Designing an antibody Fv against a bacterial integrase

A surface that mixes charges with aromatic and aliphatic side chains poses a chemical problem: a binder must cover the nonpolar groups while replacing the water it strips from the polar ones. The target here, an integrase from a Betaproteobacteria bacterium (possibly a single domain), presented such a surface.

Target sequence: MSRRRPKPVWERAYKGHVLWLGRQKLGKVSLAGEARYTWEAAGKAGATDDLDKAKKAVELAVLVADKQRDLFD

Starting Fv: VH: EVQLVESGAEVVKPGASVKMSCKASGYDFDRITMHWIKQTPGQGLEWIGAIDPDDGDTSYTQKFKVKATLTSDKSSSTAYMQLSSLTSEDSAVYFCARERHTDEEVRTYWGQGTSVTVSS VL: DIVMTQSPASLTVSLGQRATISCRASKSLSSDFYNEIHWYQQRPGQPPKLLIYLISKLASGVPARFNGSGSGTDFTLNIHPVEEEDAATYYCQHLGYPPFTFGSGTKLEIK

Predicted starting complex, target first:
Amino acid sequence: MSRRRPKPVWERAYKGHVLWLGRQKLGKVSLAGEARYTWEAAGKAGATDDLDKAKKAVELAVLVADKQRDLFD
Amino acid sequence: EVQLVESGAEVVKPGASVKMSCKASGYDFDRITMHWIKQTPGQGLEWIGAIDPDDGDTSYTQKFKVKATLTSDKSSSTAYMQLSSLTSEDSAVYFCARERHTDEEVRTYWGQGTSVTVSS
Amino acid sequence: DIVMTQSPASLTVSLGQRATISCRASKSLSSDFYNEIHWYQQRPGQPPKLLIYLISKLASGVPARFNGSGSGTDFTLNIHPVEEEDAATYYCQHLGYPPFTFGSGTKLEIK
């Protein structure tokens, strides 16, 4: 069994939050205004008024992209 | 381990400019916002501004918008702050700081402070 | 810019009693971003040390006698029981959206 893999971690950044896997940026959430968030990950993007929803959208986009890669490898 | 090492004390004349540095180690410099804070006996801690070292975007407290200019150099993992048109009110200790803020932990890391004295 | 008004400016408390420090934001915003308040302790000659983050969460290694609370525009740091090592200056800071302004500070002295 290989070494323990790092798991994705959210970290606060300038005007937003970034989802990291080790040193790789998987996606981000940016504050675009009062109670307005934009997010982007895995070639997808969106907007919402809820930080938790934005984070979950990033996580879902990353998960979907990873599962599609696994299926075709 | 994370370290922020600031440049040494400065004694400067009124009207001059000064540029101080904050060299970071122990983390990916491009990943984390660098903050700058002024401290005086009369005003305590004042947030000056921050720079996103990834794209160079900056924000400032209104009081410092003309006074301070924040830059960074990715290749040397160093953040800079320049103060212009110095007066005695700019005599202070200046800190650089960063925050590691994840869902699992929050820690702050501060430089040792750069003392600036504006003297005739 | 949001102004963080901190009171009192100085406070003298007997050993073992309660110290209460207030911080008021000039504007209340109904988003998670704008309700992010940190509290710092600073001893002379040292950089500030994080005590409380996100209004009420203790930073690592901070004893449970420190307690943060509040909502809207009004936030409070309580220290109970006060110990000699708590003699320091305390600052609140708003961290929702830049600028991330500090309160003016409260100097705590122990008698």

All structures and changes in binding described here were computed, and none was measured. Numbering is sequential along each chain. Binder residues are marked heavy or light, and unmarked residues belong to the target. Each mutant was compared with the parent sequence, the best design up to that point.

The first mutant was heavy p.Asp57Glu/p.Ser59Met/p.Glu99Gln. The original aspartate packed against Tyr14, the serine hydrogen-bonded to it, and the glutamate grazed Arg12. It was predicted to bind more poorly than the parent sequence. Heavy Glu57 gained a salt bridge to Lys15, but two hydrogen bonds to Tyr14 disappeared, which may have outweighed it.

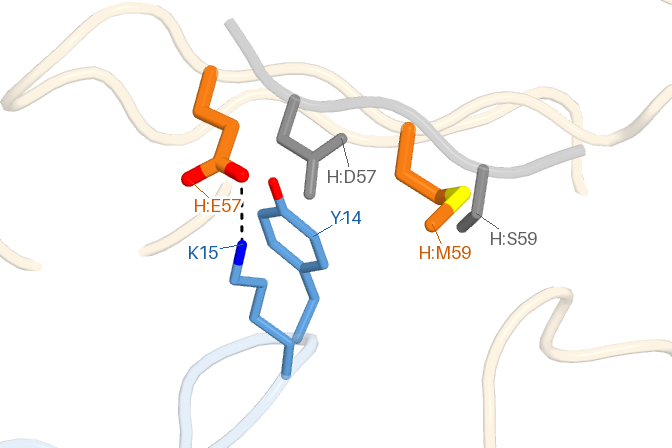
Heavy p.Asp57Glu/p.Ser59Met beside Tyr14 and Lys15, with old side chains gray, new ones orange and target residues blue. Throughout, dashed lines are the polar contacts of just the one model drawn; a bond that most other predictions lack is treated as absent in the text.

In light p.Phe33Tyr/p.Phe100Trp, the first phenylalanine had rested on His17 and Leu31, while the second had no steady contact. The pair made for essentially unchanged predicted binding. Light Trp100 reached Arg12 and Tyr14, but light Tyr33 only brushed Tyr37, so gain and loss may have cancelled.

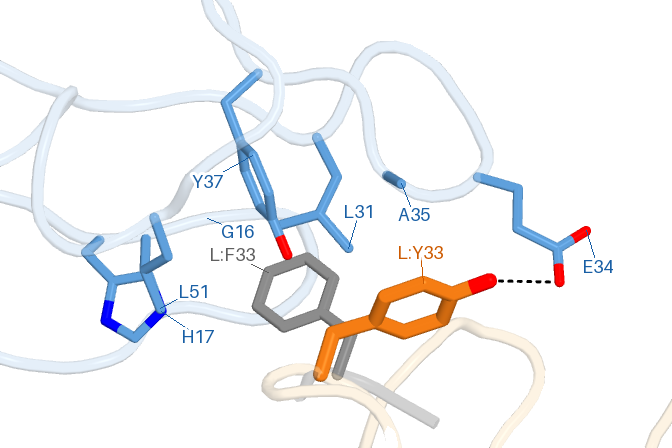
Light p.Phe33Tyr near His17, Leu31 and Tyr37.

Light p.Phe100Trp alone enlarged the same unengaged ring. Its predicted affinity came out about even with the parent sequence. The indole lay against Tyr14, apparently adding too little to matter.

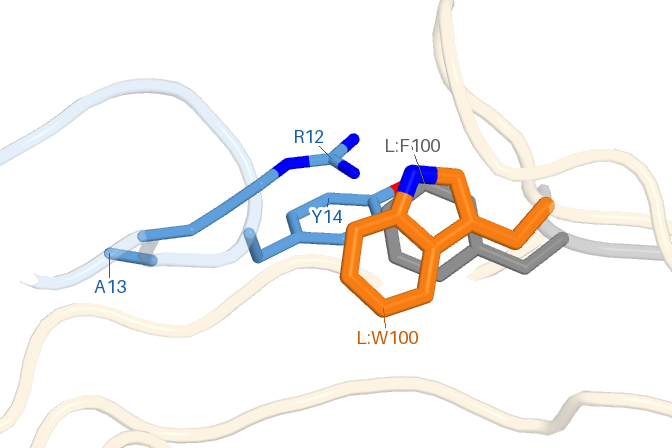
Light p.Phe100Trp beside Arg12, Ala13 and Tyr14.

Heavy p.Asp52Phe with light p.Leu29Ser replaced an aspartate lying against Tyr14 and a leucine without lasting target contact. The modelled complex was far less stable. No reliable binding geometry emerged, so contacts could not explain the loss.

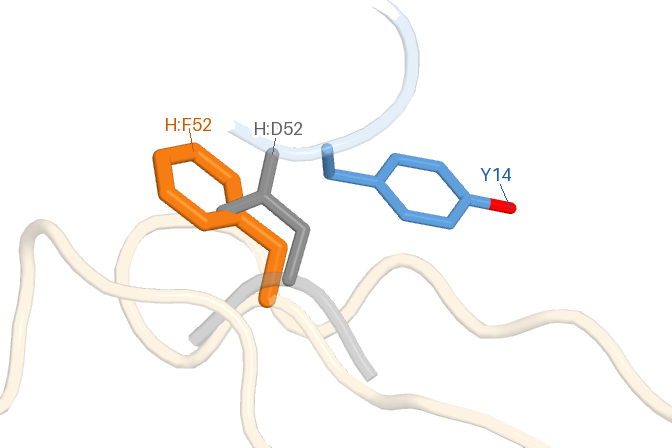
Heavy p.Asp52Phe near Tyr14, superimposed on the parent pose.

Heavy p.Ser59Thr/p.Thr102Arg with light p.Ser31Thr altered residues that, respectively, hydrogen-bonded to Tyr14, covered Val9 and Glu11, and grazed Ala35. The computed change in binding was a large decrease. This mutant could not be placed with confidence either, leaving the cause unresolved.

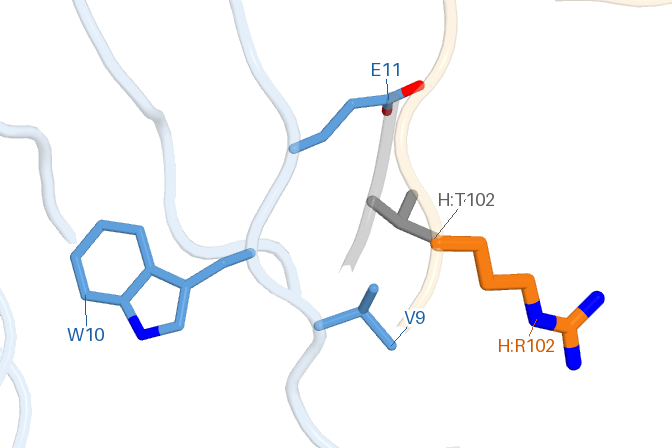
Heavy p.Thr102Arg near Val9, Trp10 and Glu11, superimposed on the parent pose.

Heavy p.Asp28Glu with light p.Pro98Ser lengthened the salt-bridge partner of Arg23 and removed a proline resting on Lys15. Prediction indicated a poorer binder. The Fv shifted, and although heavy Asp30 took over Arg23, heavy Glu28 lay near Glu11, where repulsion may have contributed.

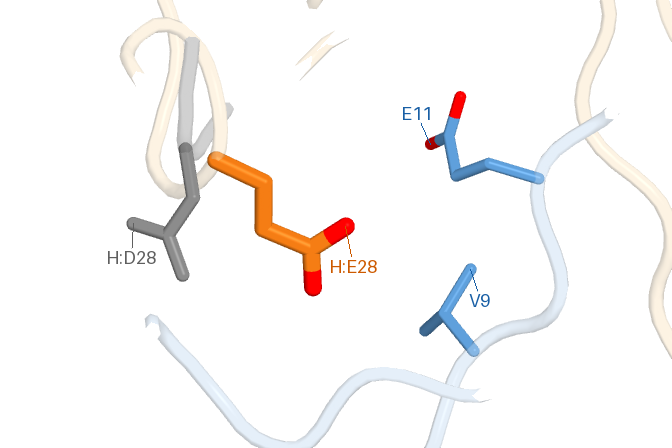
Heavy p.Asp28Glu near Val9 and Glu11, with the old binder superimposed on the new pose.

Light p.Phe33Tyr/p.Leu95Thr changed the ring on His17 and Leu31 and a leucine that scarcely reached Arg12. Together they made for a better predicted binder, which became the parent sequence. Light Tyr33 now hydrogen-bonded to His17 and nestled among Arg12, Leu31 and Leu51, while the light Thr95 backbone bonded to Arg12 and light Asp32 to Tyr37. Since the same tyrosine had earlier made little contact, its fit probably depended on its neighbors.

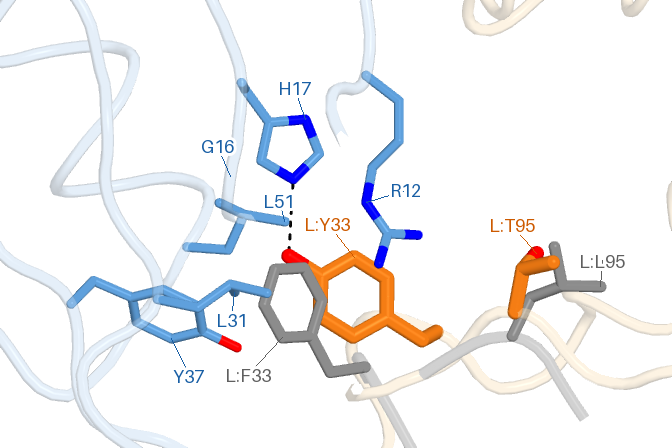
Light p.Phe33Tyr/p.Leu95Thr among Arg12, His17, Leu31 and Leu51.

Heavy p.His101Tyr with light p.Phe100Asn replaced a histidine paired backbone to backbone with Arg12 and a phenylalanine that now touched Tyr14. Predicted affinity fell behind the parent sequence. Both positions kept their contacts, so the cost may have arisen elsewhere: heavy Asp103 lost its salt bridge to Lys55, and hydrogen bonds to Tyr14 and Tyr37 disappeared.

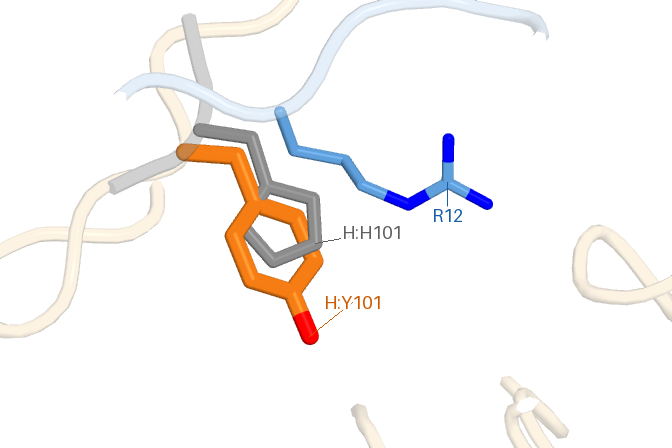
Heavy p.His101Tyr beside Arg12.

Heavy p.Arg31Asn/p.Arg100Asn neutralized two arginines that both formed salt bridges with Glu11. Following these mutations, the modelled complex was less stable. Heavy Asn31 retained contact with Trp20, but heavy Asn100 hardly reached Glu11. Short, neutral amides presumably could not compensate that carboxylate.

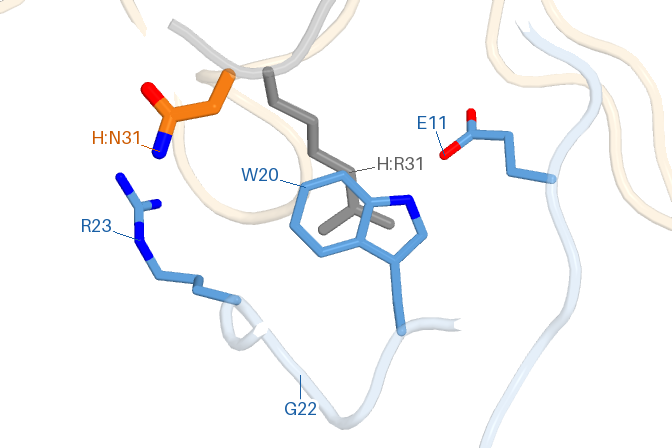
Heavy p.Arg31Asn near Glu11, Trp20 and Gly22.

Light p.Tyr33His shrank the ring seated among Arg12, His17, Leu31 and Leu51. Computed binding decreased. The histidine kept the hydrogen bond to His17 but no longer packed against it or Leu31, suggesting that the bond alone was insufficient without the larger ring.

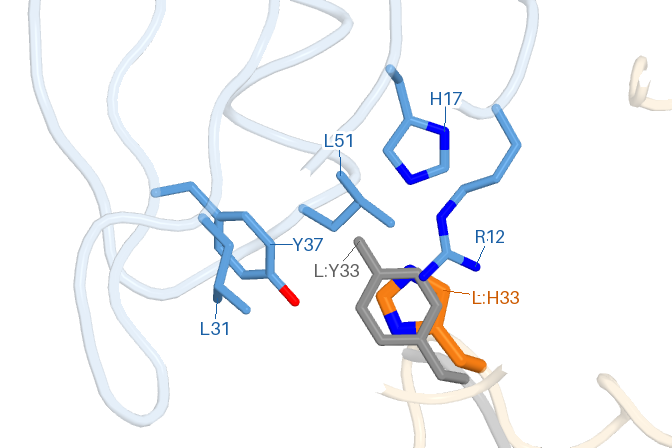
Light p.Tyr33His among Arg12, His17, Leu31 and Leu51.

Light p.Asp32Glu extended an aspartate that hydrogen-bonded to Tyr37, touched Leu51 and lay near Asp50. The mutant was expected to be a far poorer binder. The glutamate retained only the Leu51 contact. With charge unchanged, one extra methylene probably put the carboxylate out of register with Tyr37.

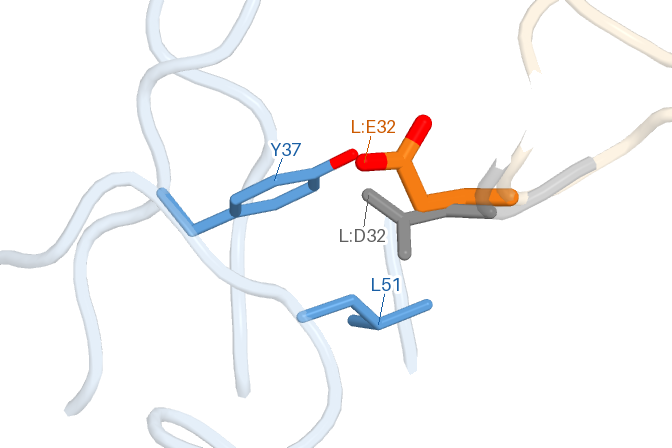
Light p.Asp32Glu beside Tyr37 and Leu51.

Heavy p.Ser59His with light p.Tyr33Arg/p.Pro98Ile replaced a serine against Tyr14, the tyrosine bonded to His17, and a proline skimming Tyr14 and Leu31. These made for a much worse predicted binder. The histidine and isoleucine both met Tyr14, whereas light Arg33 kept Leu31 and bonded to the Gly33 backbone but abandoned Arg12, His17 and Leu51. Loss of aromatic packing was a plausible cause, though not isolated here.

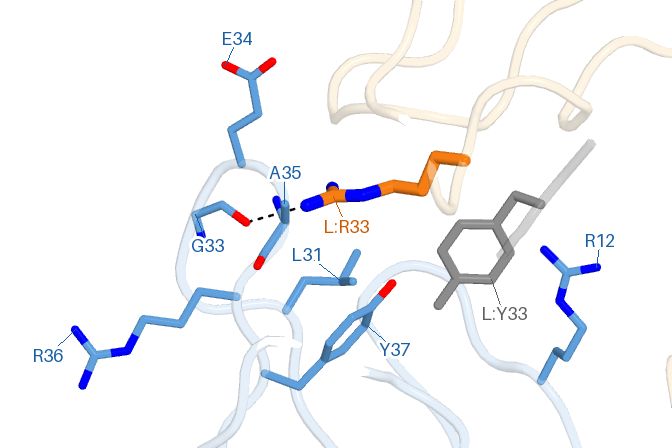
Light p.Tyr33Arg near Arg12, Leu31 and Gly33.

Light p.Phe100Trp recurred, now in a parent sequence whose phenylalanine already touched Tyr14. Predicted affinity came out ahead, and the mutation was carried forward. The indole spanned Arg12, Ala13 and Tyr14, while heavy His35 and heavy Trp47 also closed against Tyr14. A previously neutral mutation had become useful, perhaps because light Tyr33 and light Thr95 had adjusted the surrounding fit.

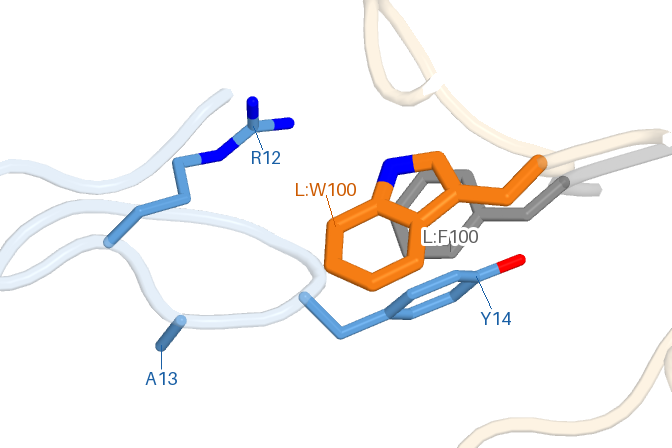
Light p.Phe100Trp alongside Arg12, Ala13 and Tyr14.

Heavy p.Asp28Arg with light p.Gly96Lys replaced an acid paired with Arg23 and a glycine whose backbone bonded to Arg12. The resulting complex was modelled as far less stable. Heavy Arg28 faced the like charge of Arg23, light Lys96 lost the backbone bond, and light Asp32 left Tyr37 and Leu51. Repulsion and crowding may both have contributed.

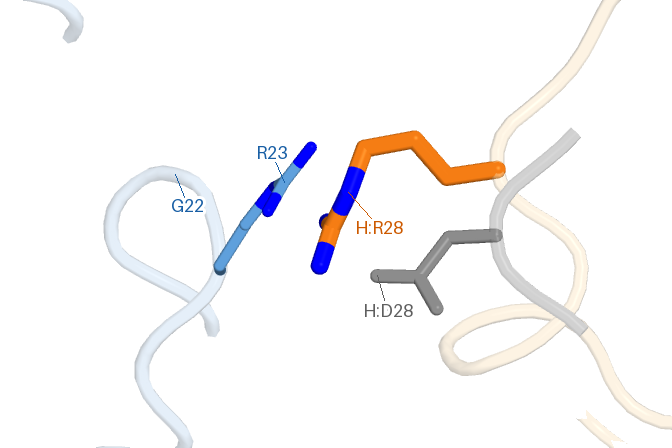
Heavy p.Asp28Arg beside Gly22 and Arg23.

Heavy p.Ser59Gly with light p.Tyr33Leu removed a side chain against Tyr14 and the ring contacting Arg12, His17, Leu31 and Leu51. Computed binding dropped sharply. The glycine backbone bonded to Tyr14, but light Leu33 merely grazed Tyr37, consistent with a need for an aromatic ring, although either mutation could have been costly.

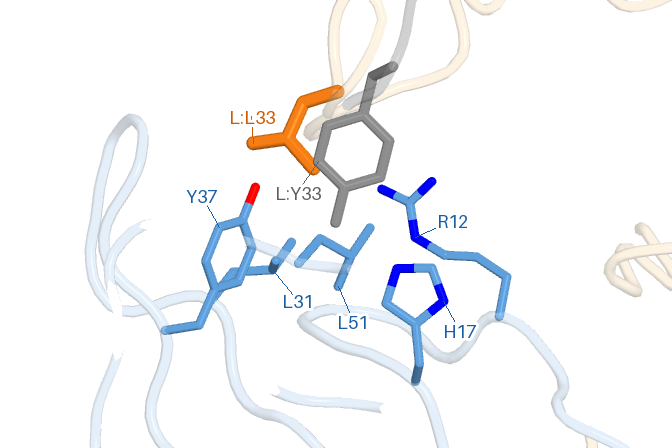
Light p.Tyr33Leu near His17, Leu31, Tyr37 and Leu51.

Heavy p.Ile32Lys/p.Glu99His/p.His101Gln changed an isoleucine at the fringe of Glu11, a glutamate without a steady partner, and the histidine paired with Arg12. The mutant was predicted to bind better and became the parent sequence. Heavy Lys32 lay against Trp20 and, with heavy Arg98, formed salt bridges to Glu11 in place of heavy Arg31. Heavy His99 brushed Arg12, and heavy Gln101 preserved the backbone pairing. Added positive charge around Glu11 plausibly helped, but no mutation was tested alone.

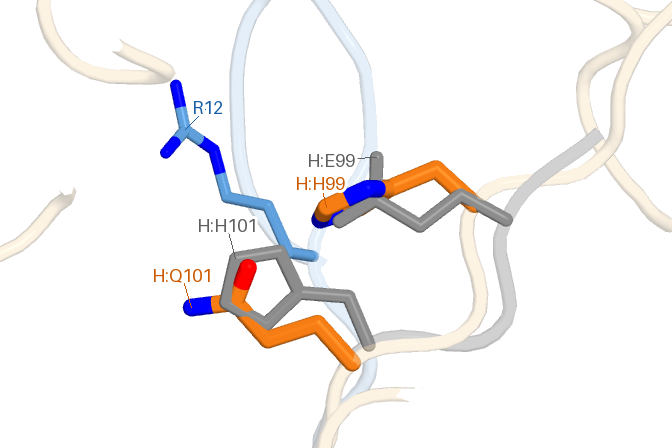
Heavy p.Glu99His/p.His101Gln beside Arg12.

Heavy p.Asp30Ser with light p.Pro98Gly removed a salt bridge to Arg23 and a proline touching Tyr14 and Lys15. This made for about the same predicted binding, and the parent sequence was retained. The serine found no steady partner, while the glycine backbone bonded to Tyr14. Heavy Arg100 also lost its bridge to Glu11; the remaining partners of Arg23 and Glu11 may have cushioned both losses.

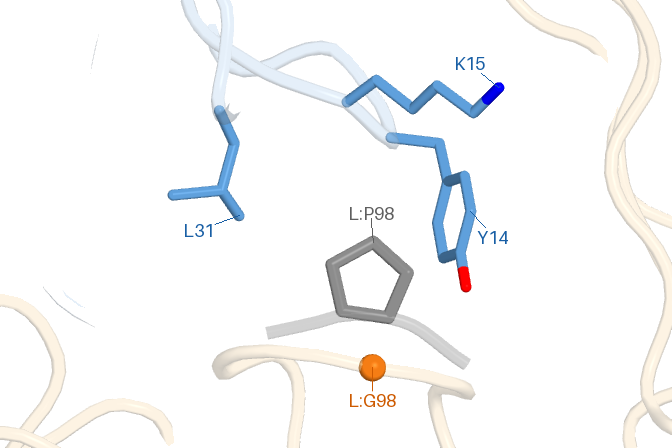
Light p.Pro98Gly near Tyr14, Lys15 and Leu31.

The best design therefore combined heavy p.Ile32Lys/p.Glu99His/p.His101Gln with light p.Phe33Tyr/p.Leu95Thr/p.Phe100Trp. It was predicted to bind far better than the starting Fv, through a confidently modelled interface.

Final Fv: VH: EVQLVESGAEVVKPGASVKMSCKASGYDFDRKTMHWIKQTPGQGLEWIGAIDPDDGDTSYTQKFKVKATLTSDKSSSTAYMQLSSLTSEDSAVYFCARHRQTDEEVRTYWGQGTSVTVSS VL: DIVMTQSPASLTVSLGQRATISCRASKSLSSDYYNEIHWYQQRPGQPPKLLIYLISKLASGVPARFNGSGSGTDFTLNIHPVEEEDAATYYCQHTGYPPWTFGSGTKLEIK

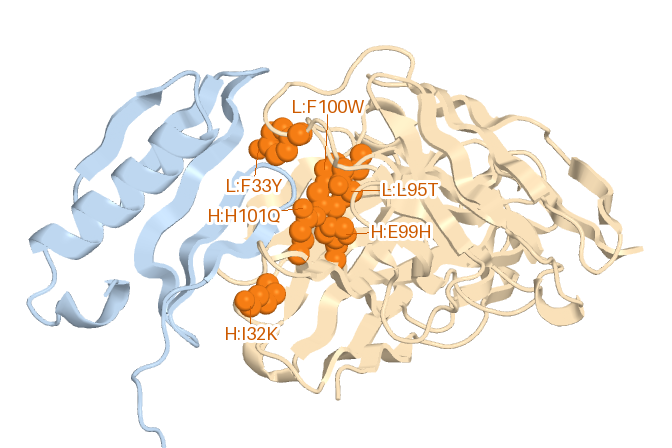
The final complex, with the target pale blue, the binder pale orange and side chains differing from the start as orange spheres.

For this target, the predictions favored two large aromatics: tyrosine at light 33, bonding to His17 and covering Leu31 and Leu51, and tryptophan at light 100, against Arg12 and Tyr14. Both paid off only in designs containing light Thr95. Arg12 was held by backbone hydrogen bonds from heavy Gln101, light Thr95 and light Gly96, and by a salt bridge from light Glu36. Charge was best matched locally, with basic residues at heavy 32, 98 and 100 around Glu11 and aspartate at heavy 28 facing Arg23. Tyr37 was best served by the short aspartate at light 32.

The predictions argued against lengthening light Asp32, replacing light Tyr33 with a smaller or nonaromatic residue, and neutralizing the partners of Glu11. Less certainly, because the mutations came in groups, they disfavored positive charge at heavy 28, heavy 102 or light 96, a bulky ring at heavy 52, and replacement of heavy Ser59.